The surface this antibody covers is a patch of strands and loops crowded with charged and polar side chains. It includes a turn bearing an asparagine and a glutamate, the two lysines that follow it, and a strand that runs into an acidic loop. It belongs to 30S ribosomal protein S1 from Bacteroidota, and the sequence used may represent just one domain.

Target sequence: MVGFELTINEKKISATLAKGVVSIILTKVTNETTDSIDLNFGGLDLTKDENIQWYDNKLNVGDEILIKVKEIDVNTKPIEAKKKNIEEVNKEKIKTYNRLKKELEEEGLL

The binder is an antibody Fv, made of a heavy and a light variable domain.

Starting design: VH: QVQLVQSGAEVKKPGASVKVSCKASGYTYDNYNINWVRQAPGQGLEWMGEISFSRGYTYYDEKFQGRVTMTRDTSISTAYMELSRLRSDDTAVYYCARLDVIGGQYVYYWGQGTTVTVSS VL: DIQMTQSPSFLSASVGDRVTITCRASQSVDNLLAWYQQKPEKAPKRLIYKASNLLSGVPSRFSGSGSGTEFTLTISSLQPEDFATYYCQQTVSFPETFGQGTKLEIK

The two are predicted to dock like this:
């Protein structure tokens, strides 16, 4: 099954999901309090309803990253896998509905 | 130049716990991983686990069966390894080690080792 | 888990000899293989990373080669300070296992 193989310096992380999202995100943040480069290899497993992390760390100048799109036989063991909380998800949906409804009422559109 | 300085030797009884510290000195930053490796007398090197110093994520070798805990305190550049329910075959030298990647060059540091003796 | 097997376990040689130590992995580790030297009662010292790259300060008589499942460490002309135990380690996956070691002794 096609997914990502990440090589970061001396480590290799491979992952795919039958149903969900697999992502590798490289982020540079620079402001008055923060100056960092971050690499995240994560996913959302819709079969298990889990948020998964396979890699999460800061990077240094000189770090080397290689990403391959390839057939993945066995996923790297996650560093974290968290079950979705359906009650919290529904609570956020209700909050969004109420906020949008209020905005539309104030604008005279409802 | 970084130097990893570990806590001193310890003598423990079976069933006790030990907590070994590993302090980075010299020029340091928090963007590295600390590996813990042990060596029983006359034996080879045994990888125990790793902690991401900046993030605190851990991975342990399953052979330690929930007996190991790795932590860190970023404010004092110190990592810790705690091993509980000690047995006589946990007698070993315990090392911390880390890889730095500095301007594309790899530098690998080891602590001096901490001898833990488990005996009745 | 990936098993790392070194051969030989013991090697007896003379100063000036060329020696080769082999490390074999139970499955591919690509080039993510390190070599270490350890002298009695001292912490290990890393010699090689990514199969063939020498760390700074490591003498050029040391070299590493291989990829996949078979790797070698070579000392081209053995010096008195090279008598030690040598370990390979894979870093491709957790646990990052070591080989059992090769003790290099003076003949």
């Amino acid at each position: 099954m096609v997914g990502f193989e990440l090589t970061i310096n001396e480590k290799k992380i491979s992952a795919t999901l039958a149903k969900g999202v697999v992502s590798i995100i490289l982020t540079k943040v620079t402001n008055e309090t923060t100056d960092s480069i971050d690499l995240n290899f994560g996913g959302l497993d819709l079969t298990k309803d889990e948020n998964i992390q396979w890699y999460d760390n800061k990077l240094n100048v000189g770090d080397e990253i290689l990403i391959k799109v390839k057939e993945i036989d066995v996923n790297t063991k996650p560093i974290e896998a968290k079950k979705k909380n359906i009650e919290e998800v529904n609570k956020e949906k209700i909050k969004t509905y109420n906020r949008l409804k209020k905005e539309l009422e104030e604008e005279g559109l409802l | 130049q970084v130097q990893l300085v570990q806590s001193g030797a310890e003598v423990k009884k079976p069933g006790a716990s030990v907590k070994v510290s590993c302090k980075a000195s010299g020029y340091t930053y928090d963007n590295y991983n600390i590996n813990w490796v042990r060596q029983a007398p006359g034996q080879g090197l045994e990888w125990m686990g790793e902690i991401s110093f900046s993030r605190g994520y851990t991975y342990y070798d399953e052979k330690f069966q929930g007996r190991v805990t790795m932590t860190r305190d970023t404010s004092i550049s110190t990592a810790y390894m705690e091993l509980s329910r000690l047995r006589s075959d946990d007698t070993a030298v315990y090392y911390c080690a880390r890889l730095d990647v500095i301007g594309g060059q790899y530098v690998y540091y080891w602590g001096q080792g901490t001898t833990v003796t488990v005996s009745s | 888990d990936i098993q790392m097997t070194q051969s030989p376990s013991f090697l007896s040689a003379s100063v000036g000899d060329r020696v080769t130590i082999t490390c074999r992995a139970s499955q591919s580790v690509d080039n993510l293989l390190a070599w270490y030297q350890q002298k009695p009662e001292k912490a290990p010292k890393r010699l090689i990373y990514k199969a063939s790259n020498l760390l700074s300060g490591v003498p050029s008589r040391f070299s590493g080669s291989g990829s996949g499942t078979e790797f070698t460490l070579t000392i081209s002309s053995l010096q008195p300070e090279d008598f030690a135990t040598y370990y390979c380690q894979q870093t491709v996956s957790f646990p990052e296992t070591f080989g059992q070691g090769t003790k290099l002794e003076i003949k």

The structures and binding effects described here, however plausible, are computed predictions and have not been measured. Numbering runs sequentially along each chain and follows no antibody scheme. Binder residues are marked heavy or light, and all others belong to the target. Each mutant is built on the running best and compared with it, beginning with the starting design.

Predicted binding of the target after heavy R55->L/heavy V101->L deteriorates. Heavy R55, in CDR-H2, forms salt bridges with target D38 and D56. Leucine still rests against D56 and N57 but cannot pair with either acid. In CDR-H3, heavy L101 lies against G62 much as the valine does. Elsewhere, heavy S52 gains a hydrogen bond to N57, while heavy Y29 loses its packing against N60 and heavy D30 its salt bridge to K58. The missing charge is a likely cause, though the two swaps are not tested separately here. Neither is kept.

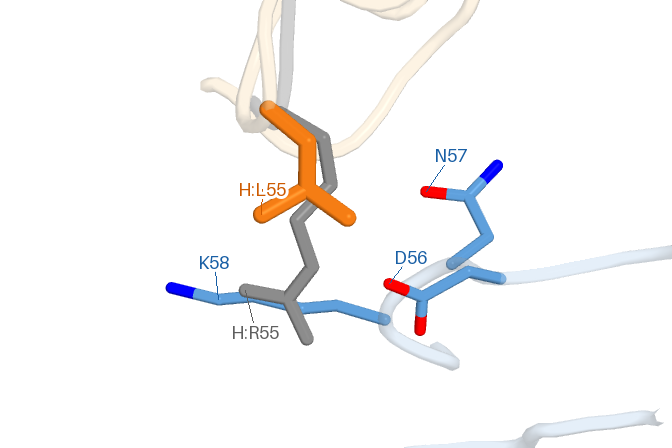
Heavy R55->L near target D56, N57 and K58, with the old binder laid onto the new pose, the old side chain in gray, the new one in orange and target residues in blue. These views use one predicted model apiece and draw its polar contacts as dashes; the text goes by what most predictions agree on, which may be fewer bonds.

When it comes to light T91->H, modelled binding stays about where it was. At this CDR-L3 position, both threonine and histidine sit against target E10 and hydrogen-bond to its backbone, so the ring appears able to do the same job. Light L32 loses contact with K11 and light K50 loses its salt bridge to E64, at little apparent cost. The threonine stays.

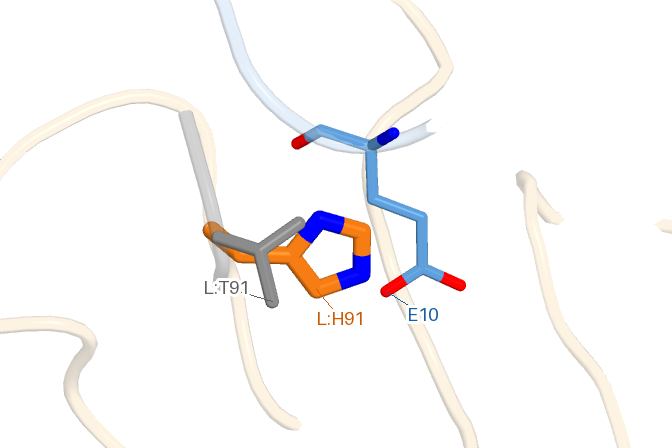
Light T91->H beside target E10.

Heavy Y57->K is expected to lower affinity for the target. This CDR-H2 tyrosine hydrogen-bonds to target Q53 and D56 and lies against D56 and I79. Lysine keeps the I79 contact and finds a salt bridge with E80, and heavy S52 gains a hydrogen bond to N57. The links to Q53 and D56 disappear, however, and the new charge pair seemingly cannot make up for letting go of that strand. The swap is dropped.

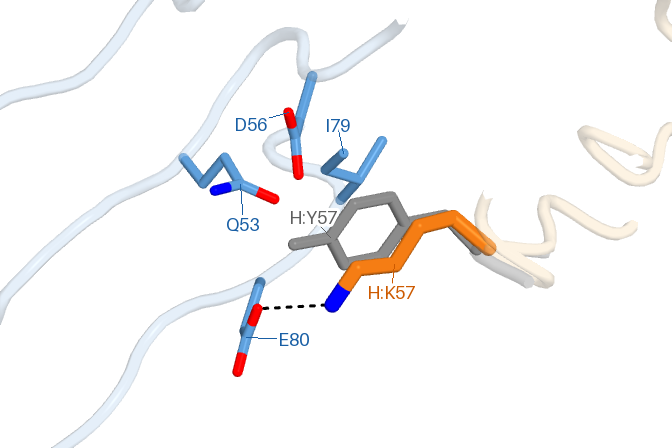
Heavy Y57->K among target Q53, D56, I79 and E80.

In silico, heavy G104->L/light K50->T should lower affinity. Heavy position 104, in CDR-H3, only grazes the target around G62 with either residue. Light K50, in CDR-L2, lies against N9, hydrogen-bonds to its backbone and pairs with E64. The much shorter threonine does none of this and merely brushes E10. Lost reach is a plausible explanation, although replacing a flexible glycine could also strain CDR-H3. The starting design remains the running best.

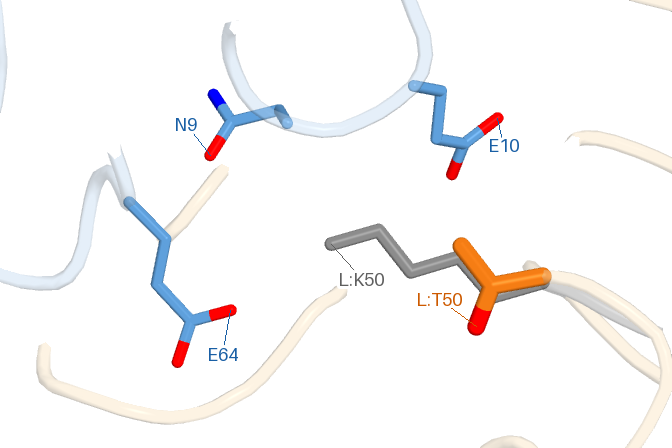
Light K50->T with target N9, E10 and E64.

Computed binding after heavy N31->H remains comparable. The CDR-H1 asparagine hydrogen-bonds to target N60 and to the backbone of K58 and L59. Histidine gives up these side-chain bonds but still nestles against K58 and N60, and its own backbone still bonds to N60. Fit and main-chain contact may therefore matter more here than the amide does. The swap is not adopted.

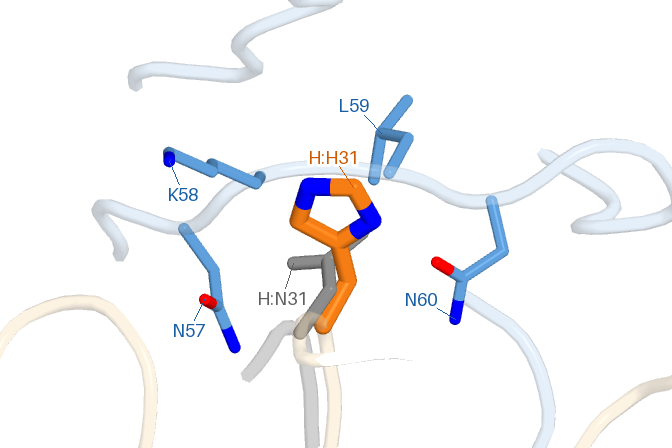
Heavy N31->H along target N57, K58, L59 and N60.

With heavy V101->T, predicted binding gets better. Valine simply rests on target G62, whereas threonine touches N9 and hydrogen-bonds to D63. The two are nearly the same shape, so the gain plausibly comes from offering a hydroxyl to an acidic loop without adding bulk. The surroundings shift too: light V92 makes a main-chain hydrogen bond with K12, and light F94 meets K11. Against that, heavy Y57 loses its bond to Q53, heavy L99 leaves E10, and heavy R55 comes near the like charge of K58. This mutant becomes the running best.

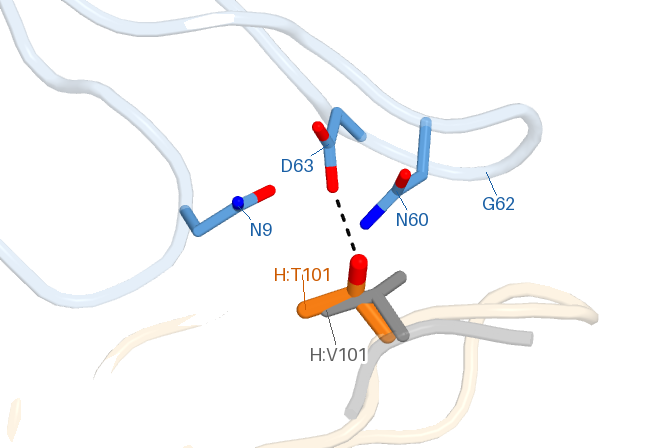
Heavy V101->T near target N9, N60, G62 and D63.

Heavy F53->L is expected to raise affinity. Neither side chain at this CDR-H2 position makes a lasting contact with the target, and the only addition is that heavy Y106 now leans on E64. The contacts do not readily explain the gain, which may be indirect. The swap is carried forward alongside heavy T101.

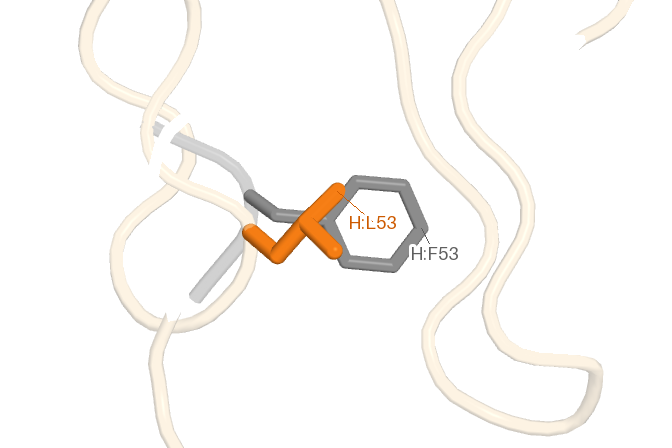
Heavy F53->L, with no target residue near enough to draw.

In silico, heavy Y57->N should not appreciably alter affinity. In the running best, the tyrosine lies against target D56 and I79 and no longer bonds to Q53. Asparagine trades that packing for a hydrogen bond to the D56 backbone, while heavy I102 picks up contact with V61. Unlike the earlier lysine, it stays attached to D56, which suggests that this attachment matters more than the aromatic ring, though the two swaps are made in different backgrounds. The tyrosine is retained.

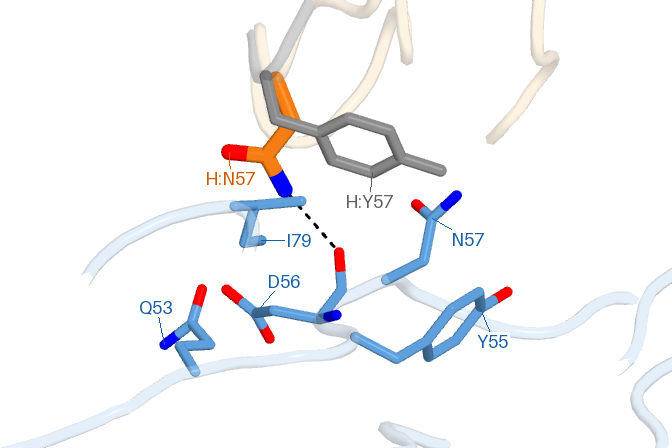
Heavy Y57->N with target Q53, Y55, D56, N57 and I79.

Modelled binding after heavy V107->R/light F94->N improves. Heavy position 107, in CDR-H3, has no stable target contact before or after. In CDR-L3, light F94 only lies against target K11, whereas asparagine hydrogen-bonds to it, a natural role for an amide oxygen near a lysine. Heavy E50 also recovers the salt bridge to K11 seen in the starting design, and heavy L99 settles against N9. A more polar setting for K11 is an attractive explanation, but neither swap can be credited alone. Both join the running best.

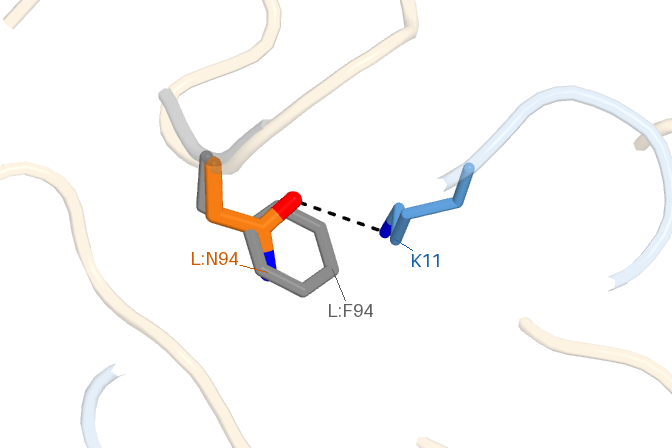
Light F94->N beside target K11.

As for light T91->R, predicted binding gets much worse. Arginine forms a salt bridge with target E10, but gives up the threonine's packing and backbone hydrogen bond there and brings a positive charge close to K11. Across the interface, heavy N31 loses its bond to the L59 backbone and its packing against N60, and heavy S54 no longer rests on K58. The long, charged side chain probably disturbs the overall fit by more than one salt bridge can repay. It is discarded.

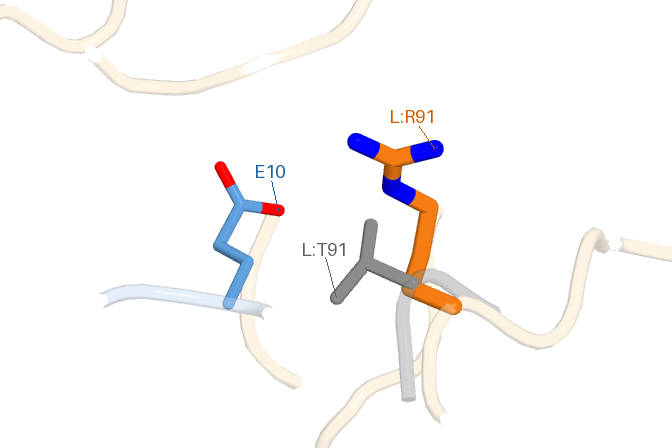
Light T91->R beside target E10.

Heavy L99->H/light T91->W is expected to lower affinity sharply. In CDR-H3, histidine exchanges the leucine's contact with target N9 for a hydrogen bond to E10. Tryptophan still touches E10 but loses the bond to its backbone. Heavy Y32 gains a bond to N60 and light K50 meets E10, while heavy T101 loses its bond to the D63 backbone, heavy Y106 its packing against E64, and light L32 its contact with K11. Crowding around E10 is plausible, and either swap could contribute. Still, both mutants that lose the backbone bond from light position 91 fare badly, while light H91 keeps it and is tolerated. The running best is unchanged.

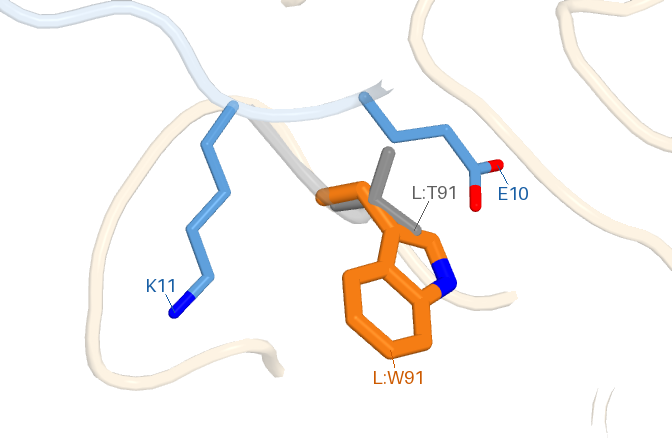
Light T91->W with target E10 and K11.

In silico, heavy S52->M/heavy Y106->V should weaken binding. Heavy S52, in CDR-H2, hydrogen-bonds to target N57, which methionine only presses against. Heavy Y106, in CDR-H3, spans N9, E10 and E64 and hydrogen-bonds to N9 and E64, whereas valine scarcely reaches E10. Among other shifts, heavy N33 loses its own bond to N57, heavy L99 moves from N9 to E10, and heavy Y57 gains a bond to D56. Each swap removes a hydroxyl from a polar site, so either or both could be responsible. Neither is kept.

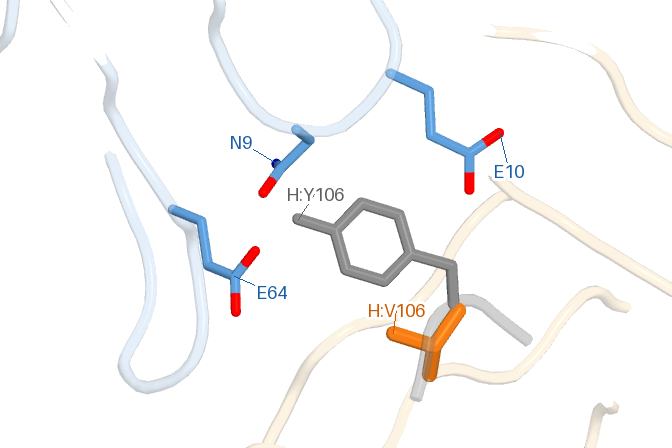
Heavy Y106->V facing target N9, E10 and E64.

Computed binding after heavy Y29->K remains comparable. In the running best, this CDR-H1 tyrosine only skims target N60, and lysine finds no steady partner. Heavy L99 loses its contact with N9 without evident penalty. The swap is set aside.

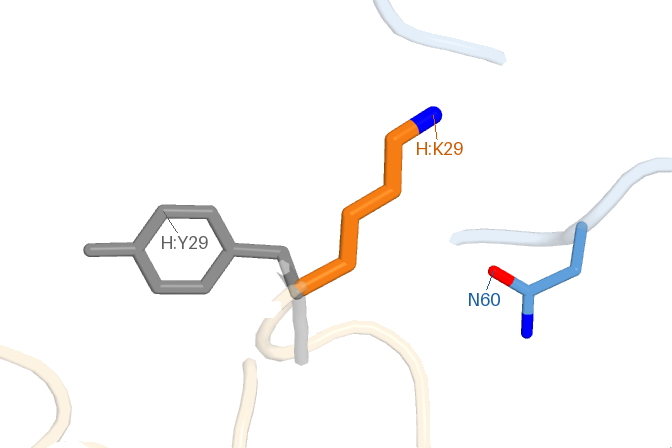
Heavy Y29->K near target N60.

When it comes to heavy Y29->L, predicted binding stays much as it was. Leucine also makes no lasting contact, so a hydrophobic side chain seems to offer no more here than a charged one. Heavy Y57 gains a hydrogen bond to target D56, but the running best stands.

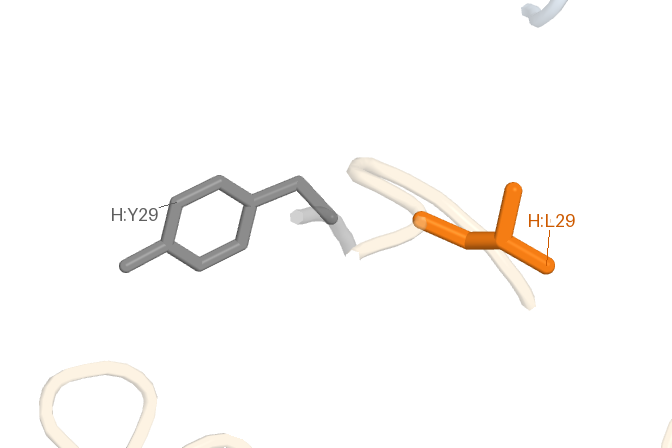
Heavy Y29->L, with no target residue within drawing range.

Heavy R55->S is expected to lower affinity. Serine hydrogen-bonds to the backbone of target D56 but surrenders the salt bridges with D38 and D56 and the packing against D56 and N57. Heavy L99 also slips off N9. This single swap supports what the earlier leucine mutant suggests: a long, positive side chain appears to suit these two aspartates, even with K58 nearby. The arginine stays.

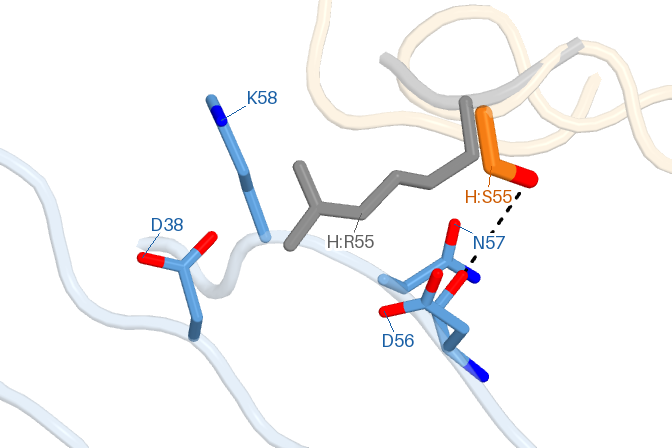
Heavy R55->S among target D38, D56, N57 and K58.

In silico, heavy Y29->P should leave affinity essentially unaltered. The faint touch on target N60 goes, and no other contact changes. That even proline, which restricts the backbone, is tolerated suggests the interface asks little of this position. The swap is not taken up.

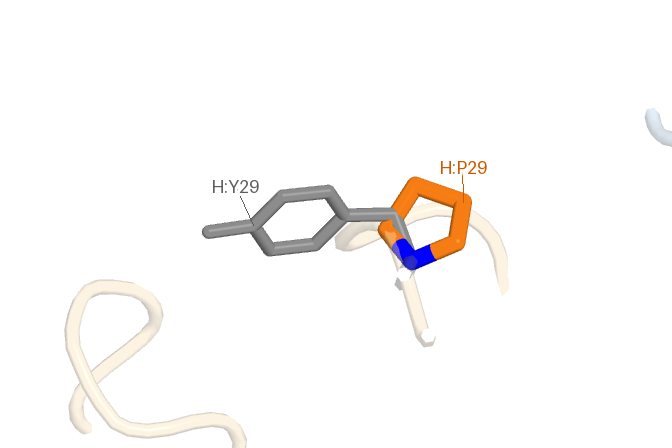
Heavy Y29->P, with no target residue close enough to show.

The best design overall carries heavy F53->L/heavy V101->T/heavy V107->R/light F94->N. It is predicted to bind far better than the starting design, and its interface is modelled with confidence.

Final design: VH: QVQLVQSGAEVKKPGASVKVSCKASGYTYDNYNINWVRQAPGQGLEWMGEISLSRGYTYYDEKFQGRVTMTRDTSISTAYMELSRLRSDDTAVYYCARLDTIGGQYRYYWGQGTTVTVSS VL: DIQMTQSPSFLSASVGDRVTITCRASQSVDNLLAWYQQKPEKAPKRLIYKASNLLSGVPSRFSGSGSGTEFTLTISSLQPEDFATYYCQQTVSNPETFGQGTKLEIK

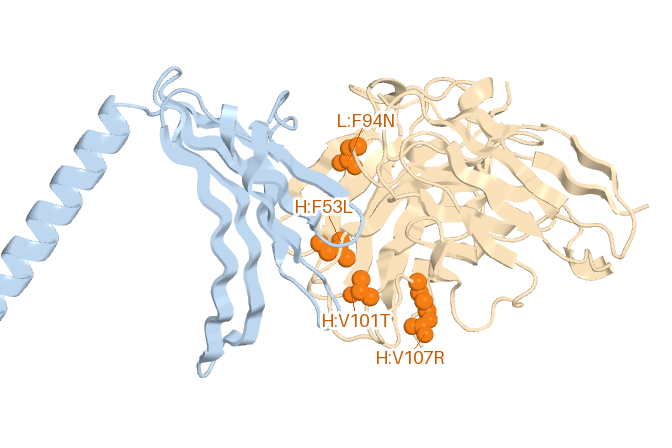
The whole final complex, with the target in pale blue, the binder in pale orange and the side chains that differ from the start as orange spheres.

Against this target, the predictions favor polar side chains of the right reach. Along the target strand from D56 to K58, they favor arginine at heavy 55 to pair with D38 and D56, and a residue at heavy 57 that stays on D56, as tyrosine and asparagine do. In the best design, the small polar heavy N33, S52 and S54 all hydrogen-bond to target N57, and asparagine or histidine can serve at heavy 31 beside N60. At the acidic loop, the preference is for threonine at heavy 101 to bond with D63, with heavy Y106 bridging N9 and E64.

Around target N9 to K12, the favored arrangement has light K50 reaching the N9 backbone, light R46 pairing with E10, and a modestly sized residue at light 91 bonding to the E10 backbone. Heavy E50, light E96 and light N94 surround K11, and light D30 pairs with K12. Leucine at heavy 53 is favored for reasons the contacts leave unclear, arginine at heavy 107 is supported only together with light N94, and heavy 29 accepts every replacement tried.

The predictions argue against removing the charge at heavy 55, and against lysine at heavy 57 or arginine at light 91, where a new salt bridge comes at the expense of existing contacts. With less certainty, because the swaps come in pairs, they also discourage crowding E10 with larger rings, shortening light K50, and making heavy S52 or heavy Y106 purely hydrophobic.